Editing a nanobody against a DUF3768 domain protein

The target, a DUF3768 domain-containing protein from Alphaproteobacteria: MDEDSVTKIRQLNDHARCNFADCQIVLTRAVQKLENLDCLFTQIQQFDVFTQANDPYGEHDFGSLRFAGETIFWKIDYYDLDRRNHSPDPSDPNVTARVLTIMLGEEY

The starting binder, a nanobody (VHH): QVQLQESGGGLVQAGGSLRLSCAASGSLFSIYVMGWYRQAPGKQREFVAISLSSFTNYAGSVKGRFTISRDNAKNTVYLQMNSLEPEDTAVYYCNVKQGLSSYWGQGTQVTVSA

Folding the sequences together gives this model.
């Protein structure tokens, strides 16, 4: 994948995470039961600790944080528009359905 | 299955205000995203605002002028649009996302005259 495609994917992922827009948002049942979800959403929106170890391709599609004594993972997956297969081109929002999943670390 | 009914669009002069409403009915989860998108003629549909629980967010072009709010008892989301500009002219669509499902209203026209 060339650098222009990775940059576009990162921009689309940052847009989805920072705005909770242009994506499906899935909360696991365990996450739905947590208190102060608005604070959790704010922390995910503000997440900026991308490193070579946790983000080796620079796509900004995964992160881990501590919240309310729990480890929380958030993850963006790229599907085709029917959500049956991987997207044919994650850099093209016209053929990609993004899903942002928020889960406990033990659920990953 | 979720049905959406939008209302509140219309014609307004620049600087004016409108309030859009979108009522959701059907099989709603306890947590779901409601939001507003818009599409001007010849342009792609763009994000305007979302509400998830009490968390809200806005596109940069409307921040400070538009306010999304929610009446959970009625499963209704509102978009208060102040200081309207001709560039806000578009069809405004209500959207509900829950789990892997996404539902769209038919849209309501907002026209802002100079």
């Amino acid at each position: 994948m060339d650098e222009d495609s990775v940059t576009k994917i990162r921009q689309l992922n940052d847009h989805a995470r920072c705005n909770f827009a242009d994506c499906q948002i899935v909360l696991t049942r365990a996450v739905q039961k947590l208190e102060n979800l608005d604070c959790l959403f704010t922390q995910i929106q503000q997440f900026d600790v991308f490193t070579q170890a946790n983000d080796p391709y620079g796509e900004h599609d995964f992160g881990s944080l501590r919240f309310a004594g729990e480890t929380i993972f958030w993850k963006i997956d790229y599907y085709d528009l029917d959500r049956r297969n991987h997207s044919p081109d994650p850099s093209d929002p016209n053929v990609t359905a993004r899903v942002l999943t928020i889960m406990l670390g033990e659920e990953y | 299955q979720v049905q959406l009914q939008e209302s509140g669009g219309g014609l307004v002069q620049a600087g004016g205000s409108l309030r859009l409403s979108c009522a959701a009915s059907g099989s709603l989860f306890s947590i779901y995203v409601m939001g507003w998108y818009r599409q001007a003629p010849g342009k792609q549909r763009e994000f305007v605002a979302i509400s998830l629980s009490s968390f809200t967010n806005y596109a940069g072009s409307v921040k400070g002028r538009f306010t999304i709010s929610r009446d959970n008892a009625k499963n209704t989301v509102y978009l208060q649009m102040n200081s309207l500009e001709p560039e806000d002219t578009a069809v405004y669509y209500c959207n509900v996302k829950q789990g892997l499902s996404s539902y769209w209203g038919q849209g309501t026209q907002v026209t802002v005259s100079a």

The site on the target spans helices (including His15, Asn19, Asp38, Phe41 and Gln45), strands (Gln24 to Leu27, and Val99) and loops (including Phe20 to Cys23, and Arg83). Numbering runs sequentially along each chain, not by an antibody scheme. All structures, and all verdicts on whether binding rises, falls or holds, come from computation rather than measurement. Each variant is built on and compared with the reference, the best design so far.

1. Q: Does Ser102Arg sacrifice binding strength? A: Yes, a great deal is predicted to be lost. Ser102, in CDR3, only grazes the target's Gln24, and with arginine the binder has no dependable placement. A long, positive side chain may be unwelcome at this edge.

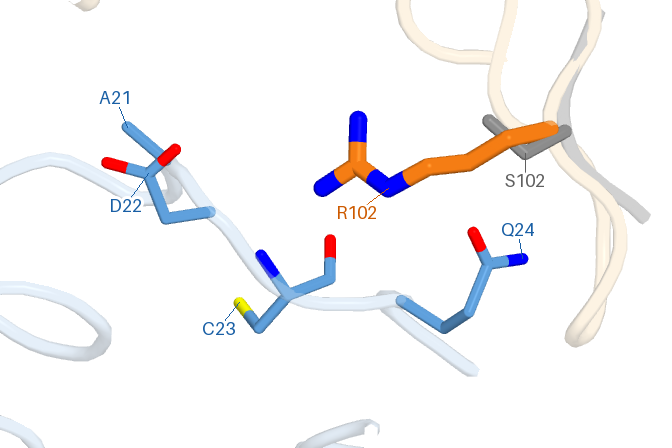
Ser102Arg overlaid on the reference pose near target Ala21 to Gln24, with the old side chain gray, the new one orange and target residues blue. Here and below, any dashes link polar atoms that lie close in one sampled model; a bond that most other predictions lack is treated as absent in the text.

2. Q: Is Phe55Tyr affinity-enhancing, affinity-reducing or neutral? A: Affinity-reducing, by prediction. Phe55, in CDR2, rests against the target's Phe20, Phe41 and Gln45, and its backbone hydrogen-bonds to Asp38. Tyrosine leaves the pose uncertain, perhaps because its hydroxyl fits poorly into a largely nonpolar patch.

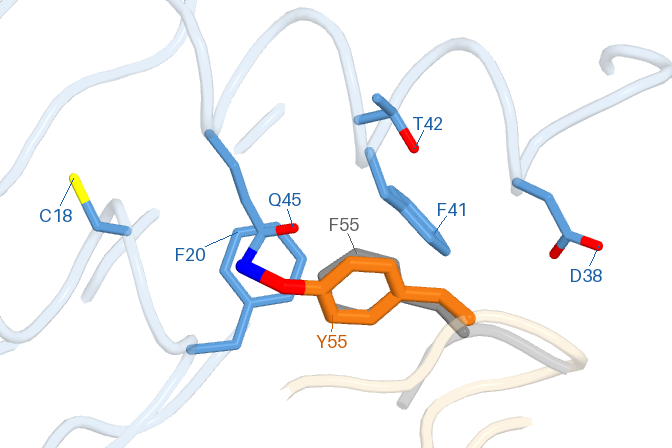
Phe55Tyr with target Phe20, Asp38, Phe41 and Gln45.

3. Q: If built, would Gly99Arg beat the reference at binding? A: Probably not; it is predicted to fall far short. Gly99, in CDR3, makes a backbone hydrogen bond to the target's Gln24, and the variant finds no settled pose. So close an approach may leave little room for a large side chain.

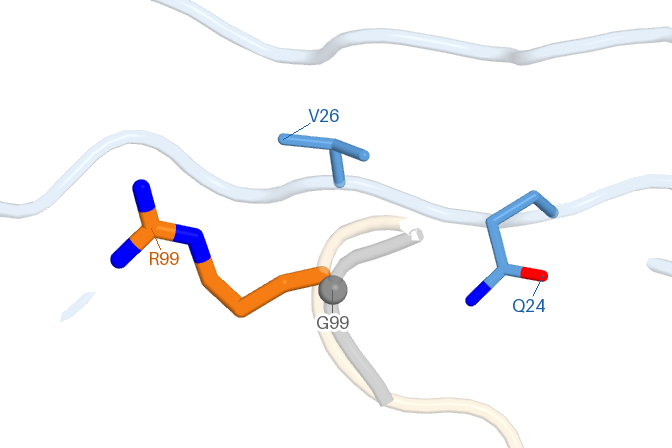
Gly99Arg with target Gln24 and Val26.

4. Q: With Val33Pro, is binding tightened or loosened? A: Loosened, going by the model. Val33, in CDR1, makes a nonpolar contact with the target's Ile25; with proline, the docking is unclear. Proline lacks valine's branch and backbone NH, so it may disturb both the contact and the local fold.

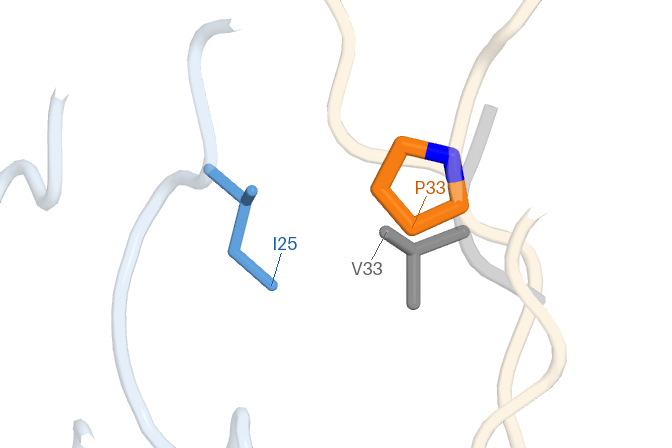
Val33Pro with target Ile25.

5. Q: How would Ser54Val with Ser101Ile change engagement with the target? A: The pair is predicted to weaken it greatly. Ser54, in CDR2, hydrogen-bonds to the target's Asp38 through side chain and backbone, while the backbone of Ser101, in CDR3, bonds to Gln24. No reliable pose remains. Valine cannot replace a hydroxyl's bond to a carboxylate, though either edit could be responsible.

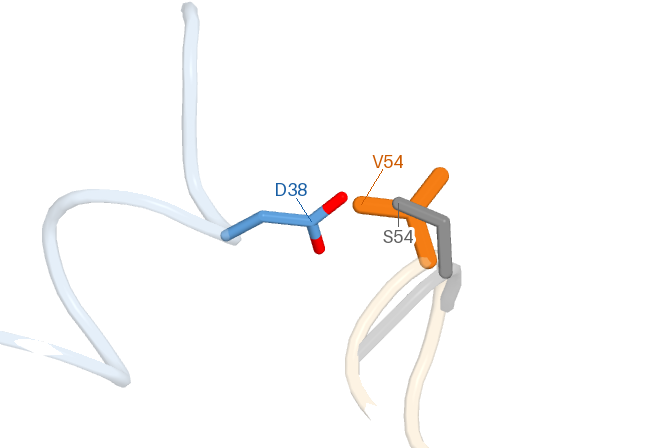
Ser54Val overlaid on the reference pose, with target Asp38.

6. Q: Do Ile50Phe and Leu100Arg together sacrifice binding strength? A: Yes, the computed loss is large. Ile50, in CDR2, brushes the target's Asn19 and Phe20. Leu100, in CDR3, leans on the target's Val99 and makes backbone bonds to Gln24 and Arg83. The variant cannot be placed with confidence. A ring may crowd the first spot and arginine may be repelled by Arg83, but this pair does not separate those ideas.

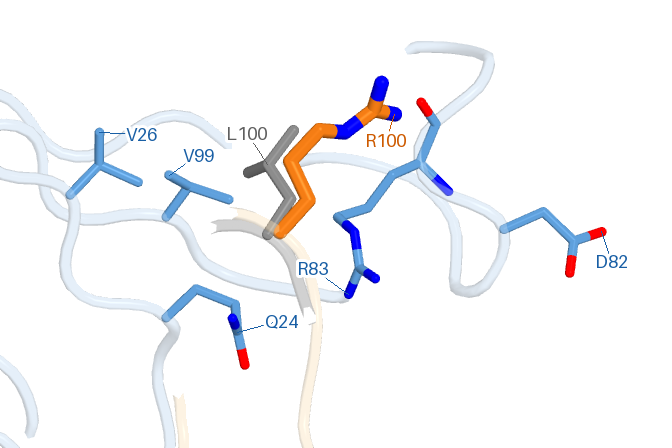
Leu100Arg overlaid on the reference pose, with target Gln24, Val26, Asp82, Arg83 and Val99.

7. Q: Is Phe55Leu with Ser101Asp affinity-enhancing, affinity-reducing or neutral? A: Affinity-enhancing, by prediction, and the variant becomes the reference. Leu55 still meets the target's Phe20, Phe41 and Gln45 but drops the backbone bond to Asp38; Asp101 keeps its backbone bond to Gln24. Elsewhere, the binder's Ser53 gains a hydrogen bond to Asp38, Ser54 loses its backbone bond there, Asn57 trades its bond to Asn19 for packing, and Val33 eases away from Ile25. Leucine may let CDR2 settle better, but neither edit can be credited alone.

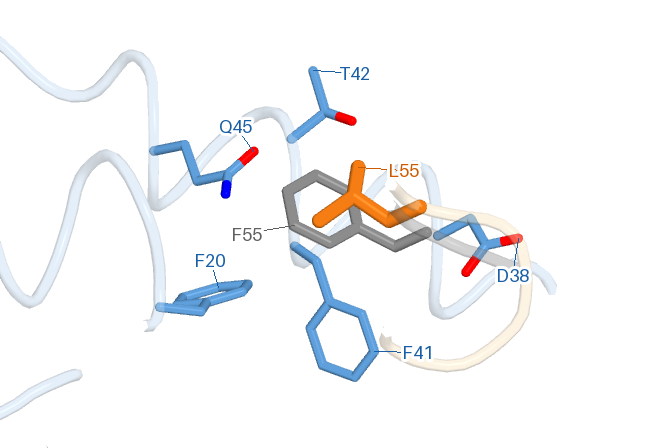
Phe55Leu with target Phe20, Asp38, Phe41 and Gln45.

8. Q: If built, would Val33Tyr with Lys97Arg beat the reference? A: Probably not; predicted binding is far weaker. Val33 now only skims the target's Ile25, and Lys97, in CDR3, lies along Cys23 and Gln24. The variant has no trustworthy pose. Both replacements are bulkier, so crowding at either position is plausible.

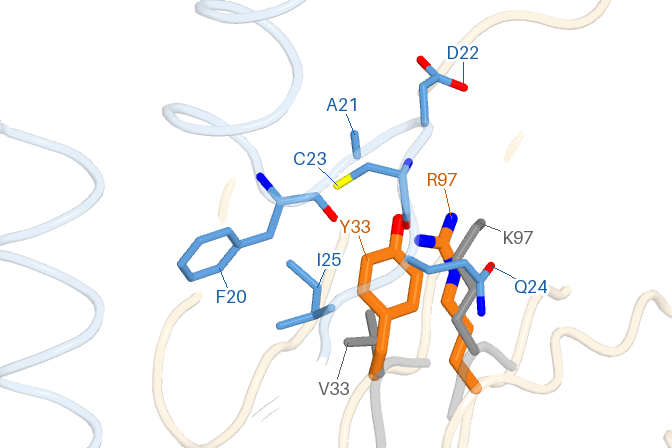
Val33Tyr and Lys97Arg overlaid on the reference pose, with target Phe20 to Ile25.

9. Q: With Ser54Asn and Asn57Tyr, is binding tightened or loosened? A: Much loosened, the model suggests. Ser54 bonds to the target's Asp38, while Asn57, also in CDR2, touches Asn19 and bonds to Gln45. The new pair leaves the complex unresolved. Both replacements can hydrogen-bond, but their longer reach may misplace the polar groups.

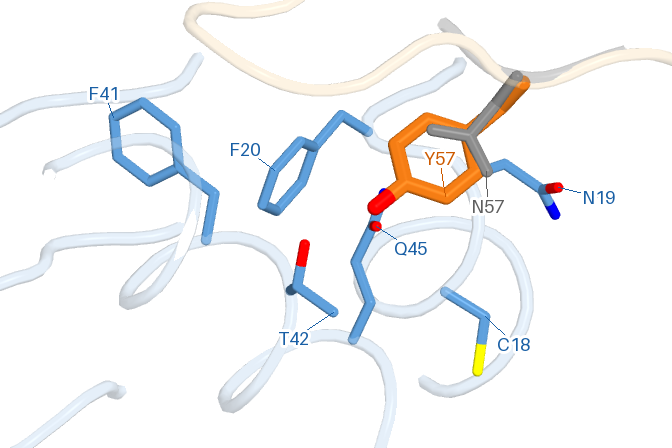
Asn57Tyr overlaid on the reference pose, with target Cys18, Asn19, Phe20 and Gln45.

10. Q: How would Ser54Tyr with Lys97Ser change engagement? A: It is expected to weaken sharply, and no clear pose emerges. Tyrosine holds its hydroxyl much farther out than the serine that bonds to the target's Asp38, while serine is probably too short to cover Cys23 and Gln24 as Lys97 does. Their shares of the loss are unknown.

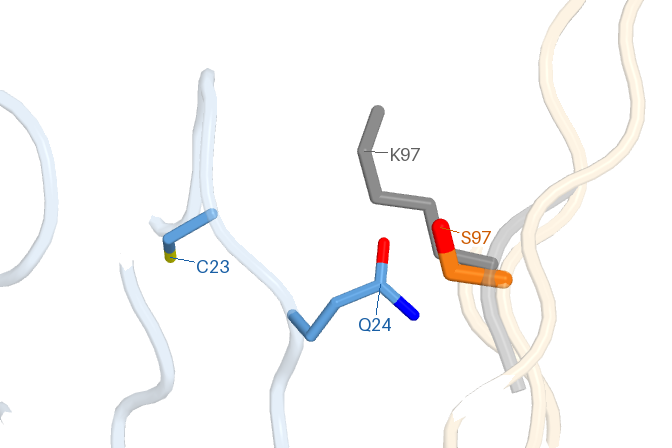
Lys97Ser overlaid on the reference pose, with target Cys23 and Gln24.

11. Q: Does Ser53Arg sacrifice binding strength? A: Yes, predicted strength falls. Ser53, in CDR2, hydrogen-bonds to the target's Asp38; arginine lies against Leu37 instead of forming a salt bridge. The binder's Val33 and Ile50 gain packing with Ile25 and Phe20, but Asn57 loses its bond to Gln45. The lost polar contacts seem to outweigh the added packing.

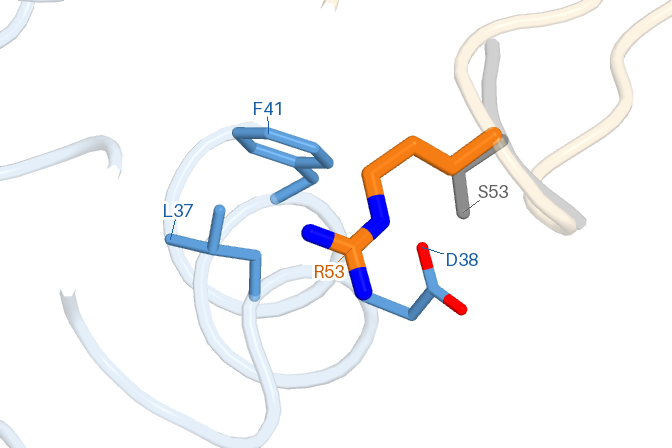
Ser53Arg with target Leu37, Asp38 and Phe41.

12. Q: Is Leu52Ile affinity-enhancing, affinity-reducing or neutral? A: Affinity-enhancing, as computed, so it joins the reference. Both side chains at this CDR2 position nestle against the target's Phe20 and Phe41, so the contacts do not explain the gain. Isoleucine's branch near the backbone may fit the rings better or steady the loop.

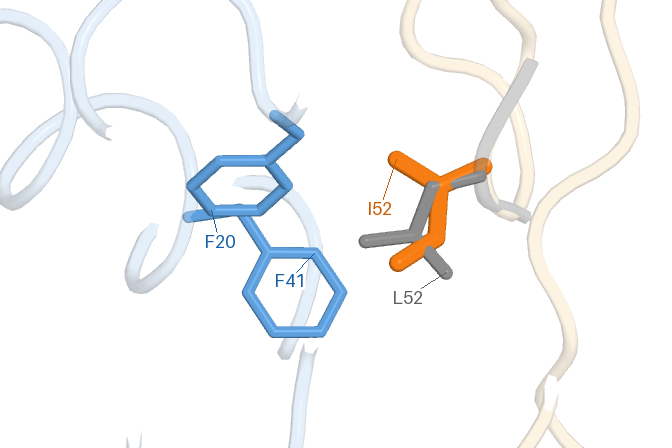
Leu52Ile with target Phe20 and Phe41.

13. Q: If built, would Val33Thr beat the reference? A: Probably not; it is predicted to fall short. In this reference Val33 again sits against the target's Ile25, which threonine scarcely reaches. The two have similar shapes, so swapping a methyl for a hydroxyl probably weakens a hydrophobic contact.

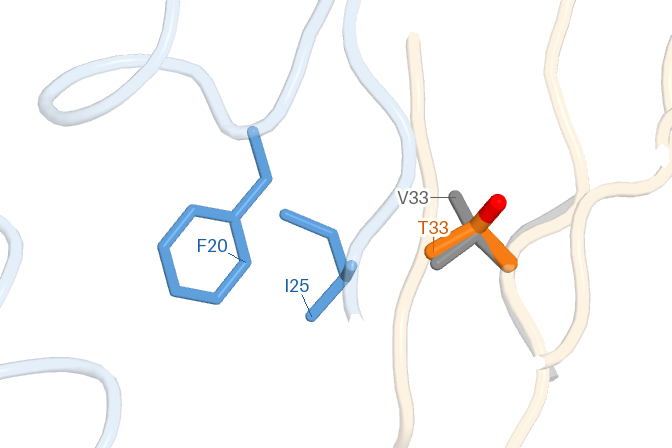
Val33Thr with target Phe20 and Ile25.

14. Q: With Leu100Ile and Asp101Gly, is binding tightened or loosened? A: Greatly loosened, by prediction. Leu100 fits among the target's Val26, Arg83 and Val99 with a backbone bond to Arg83, and Asp101 has its backbone bond to Gln24. The variant's placement is uncertain. Altered branching may spoil the fit, or glycine may make CDR3 too flexible.

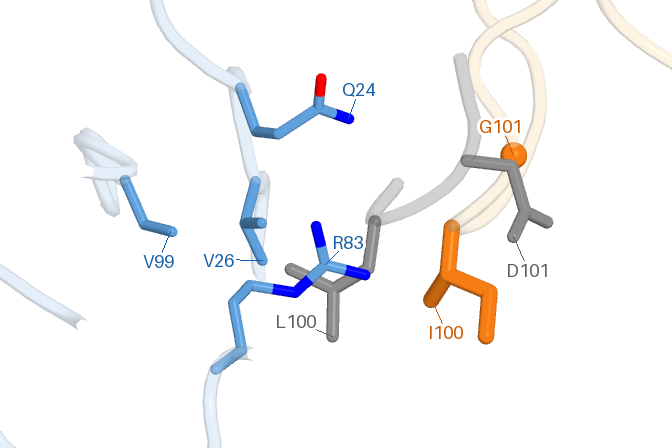
Leu100Ile and Asp101Gly overlaid on the reference pose, with target Gln24, Val26, Arg83 and Val99.

15. Q: How would Asn57Leu with Tyr58Asp change engagement? A: It weakens greatly in the model, with no dependable pose. Asn57 bonds to the target's Gln45 and Cys18 backbone and touches Asn19, which its CDR2 neighbour Tyr58 just grazes. Leucine's side chain cannot make such bonds, a likely cost, although Tyr58Asp may contribute.

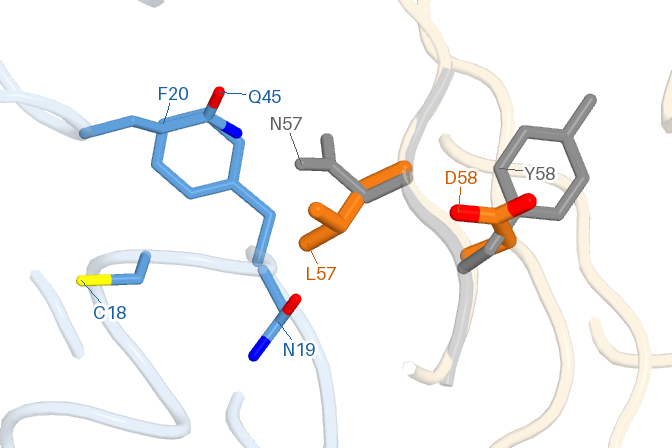
Asn57Leu and Tyr58Asp overlaid on the reference pose, with target Cys18, Asn19, Phe20 and Gln45.

16. Q: Do Leu55Val and Gly99Tyr together sacrifice binding strength? A: Yes, heavily, by prediction. Leu55 now rests on the target's Asp38 and Phe41, and Gly99 bonds to Gln24; the variant does not dock convincingly. Valine may be too short, while tyrosine may crowd position 99 as arginine seemed to.

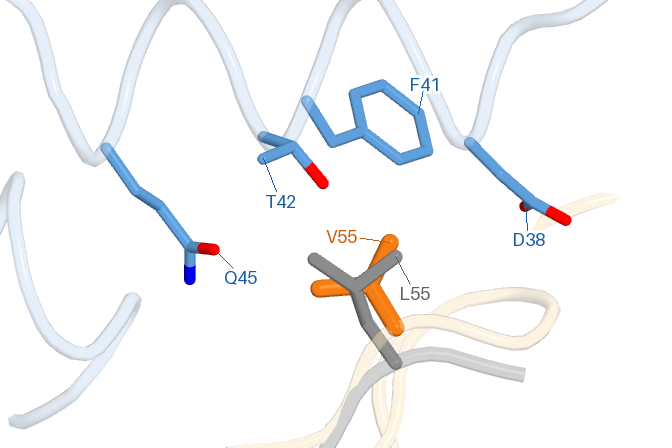
Leu55Val with target Asp38, Phe41, Thr42 and Gln45.

17. Q: Is Ile50Phe alone affinity-enhancing, affinity-reducing or neutral? A: Strongly affinity-reducing, as modelled. Ile50 has only slight contact with the target's Asn19 and Phe20, yet phenylalanine leaves no settled pose, suggesting there is no room for a ring. This edit could account for the loss in variant 6, so the effect of Leu100Arg remains unknown.

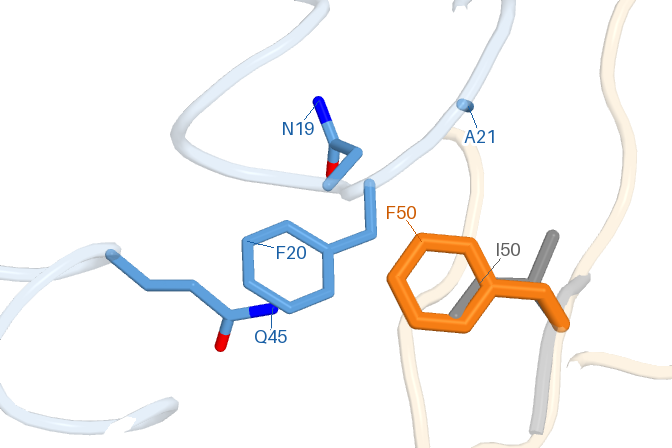
Ile50Phe overlaid on the reference pose, with target Asn19, Phe20, Ala21 and Gln45.

18. Q: If built, would Phe29Ser with Ser102Asp beat the reference? A: Most likely, yes; the predicted gain is large, and both edits are kept. Position 29, in CDR1, has no lasting target contact before or after, and Asp102 grazes the target's Gln24 just as serine does. The contacts therefore offer no explanation. Added negative charge or altered loop shape might help, but neither edit is tested alone.

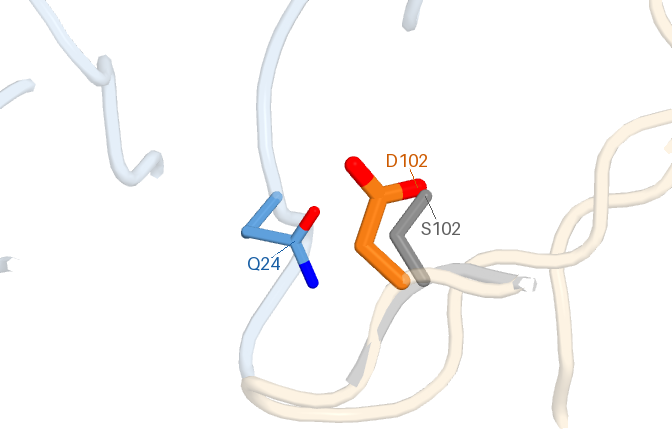
Ser102Asp with target Gln24.

The best design overall is variant 18, which carries Phe29Ser, Leu52Ile, Phe55Leu, Ser101Asp and Ser102Asp. It is predicted to bind far better than the start, with a confidently modelled interface.

Its sequence: QVQLQESGGGLVQAGGSLRLSCAASGSLSSIYVMGWYRQAPGKQREFVAISISSLTNYAGSVKGRFTISRDNAKNTVYLQMNSLEPEDTAVYYCNVKQGLDDYWGQGTQVTVSA

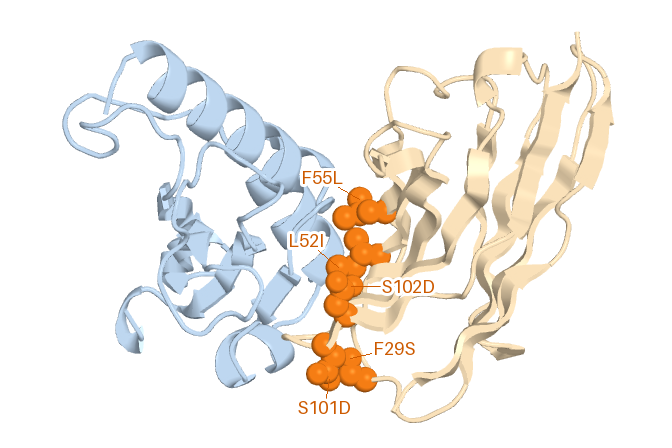
The whole final complex, with the target pale blue, the binder pale orange and side chains that differ from the start as orange spheres.

What does this target want from a binder? In CDR2, the predictions favor aliphatic Ile52 against the target's Phe20 and Phe41, and Leu55 against Phe41. Around them belong compact hydrogen-bonding side chains: Ser53 and Ser54 for Asp38, and Asn57 for Gln45 and the Cys18 backbone. In CDR1, nonpolar Val33 suits the target's Ile25. Ile31 against Leu27, framework Tyr37 bonded to the Asp22 backbone, and framework Phe47 against His15, Asn19 and Ala21 also contribute contacts, but are never varied.

In CDR3, the favored arrangement has Lys97 along the target's Cys23 and Gln24, backbone bonds from Gly99 and Asp101 to Gln24, and Leu100 among Val26, Arg83 and Val99. Aspartates at 101 and 102 accompany predicted gains, though each arrives with another edit, as do Leu55 and Ser29.

The predictions disfavor arginine at binder positions 53, 99 and 102, phenylalanine at 50, tyrosine at 55, and proline or threonine at 33. Replacing Ser54, Asn57, Lys97 or Leu100 also looks risky, although that evidence comes only from paired edits.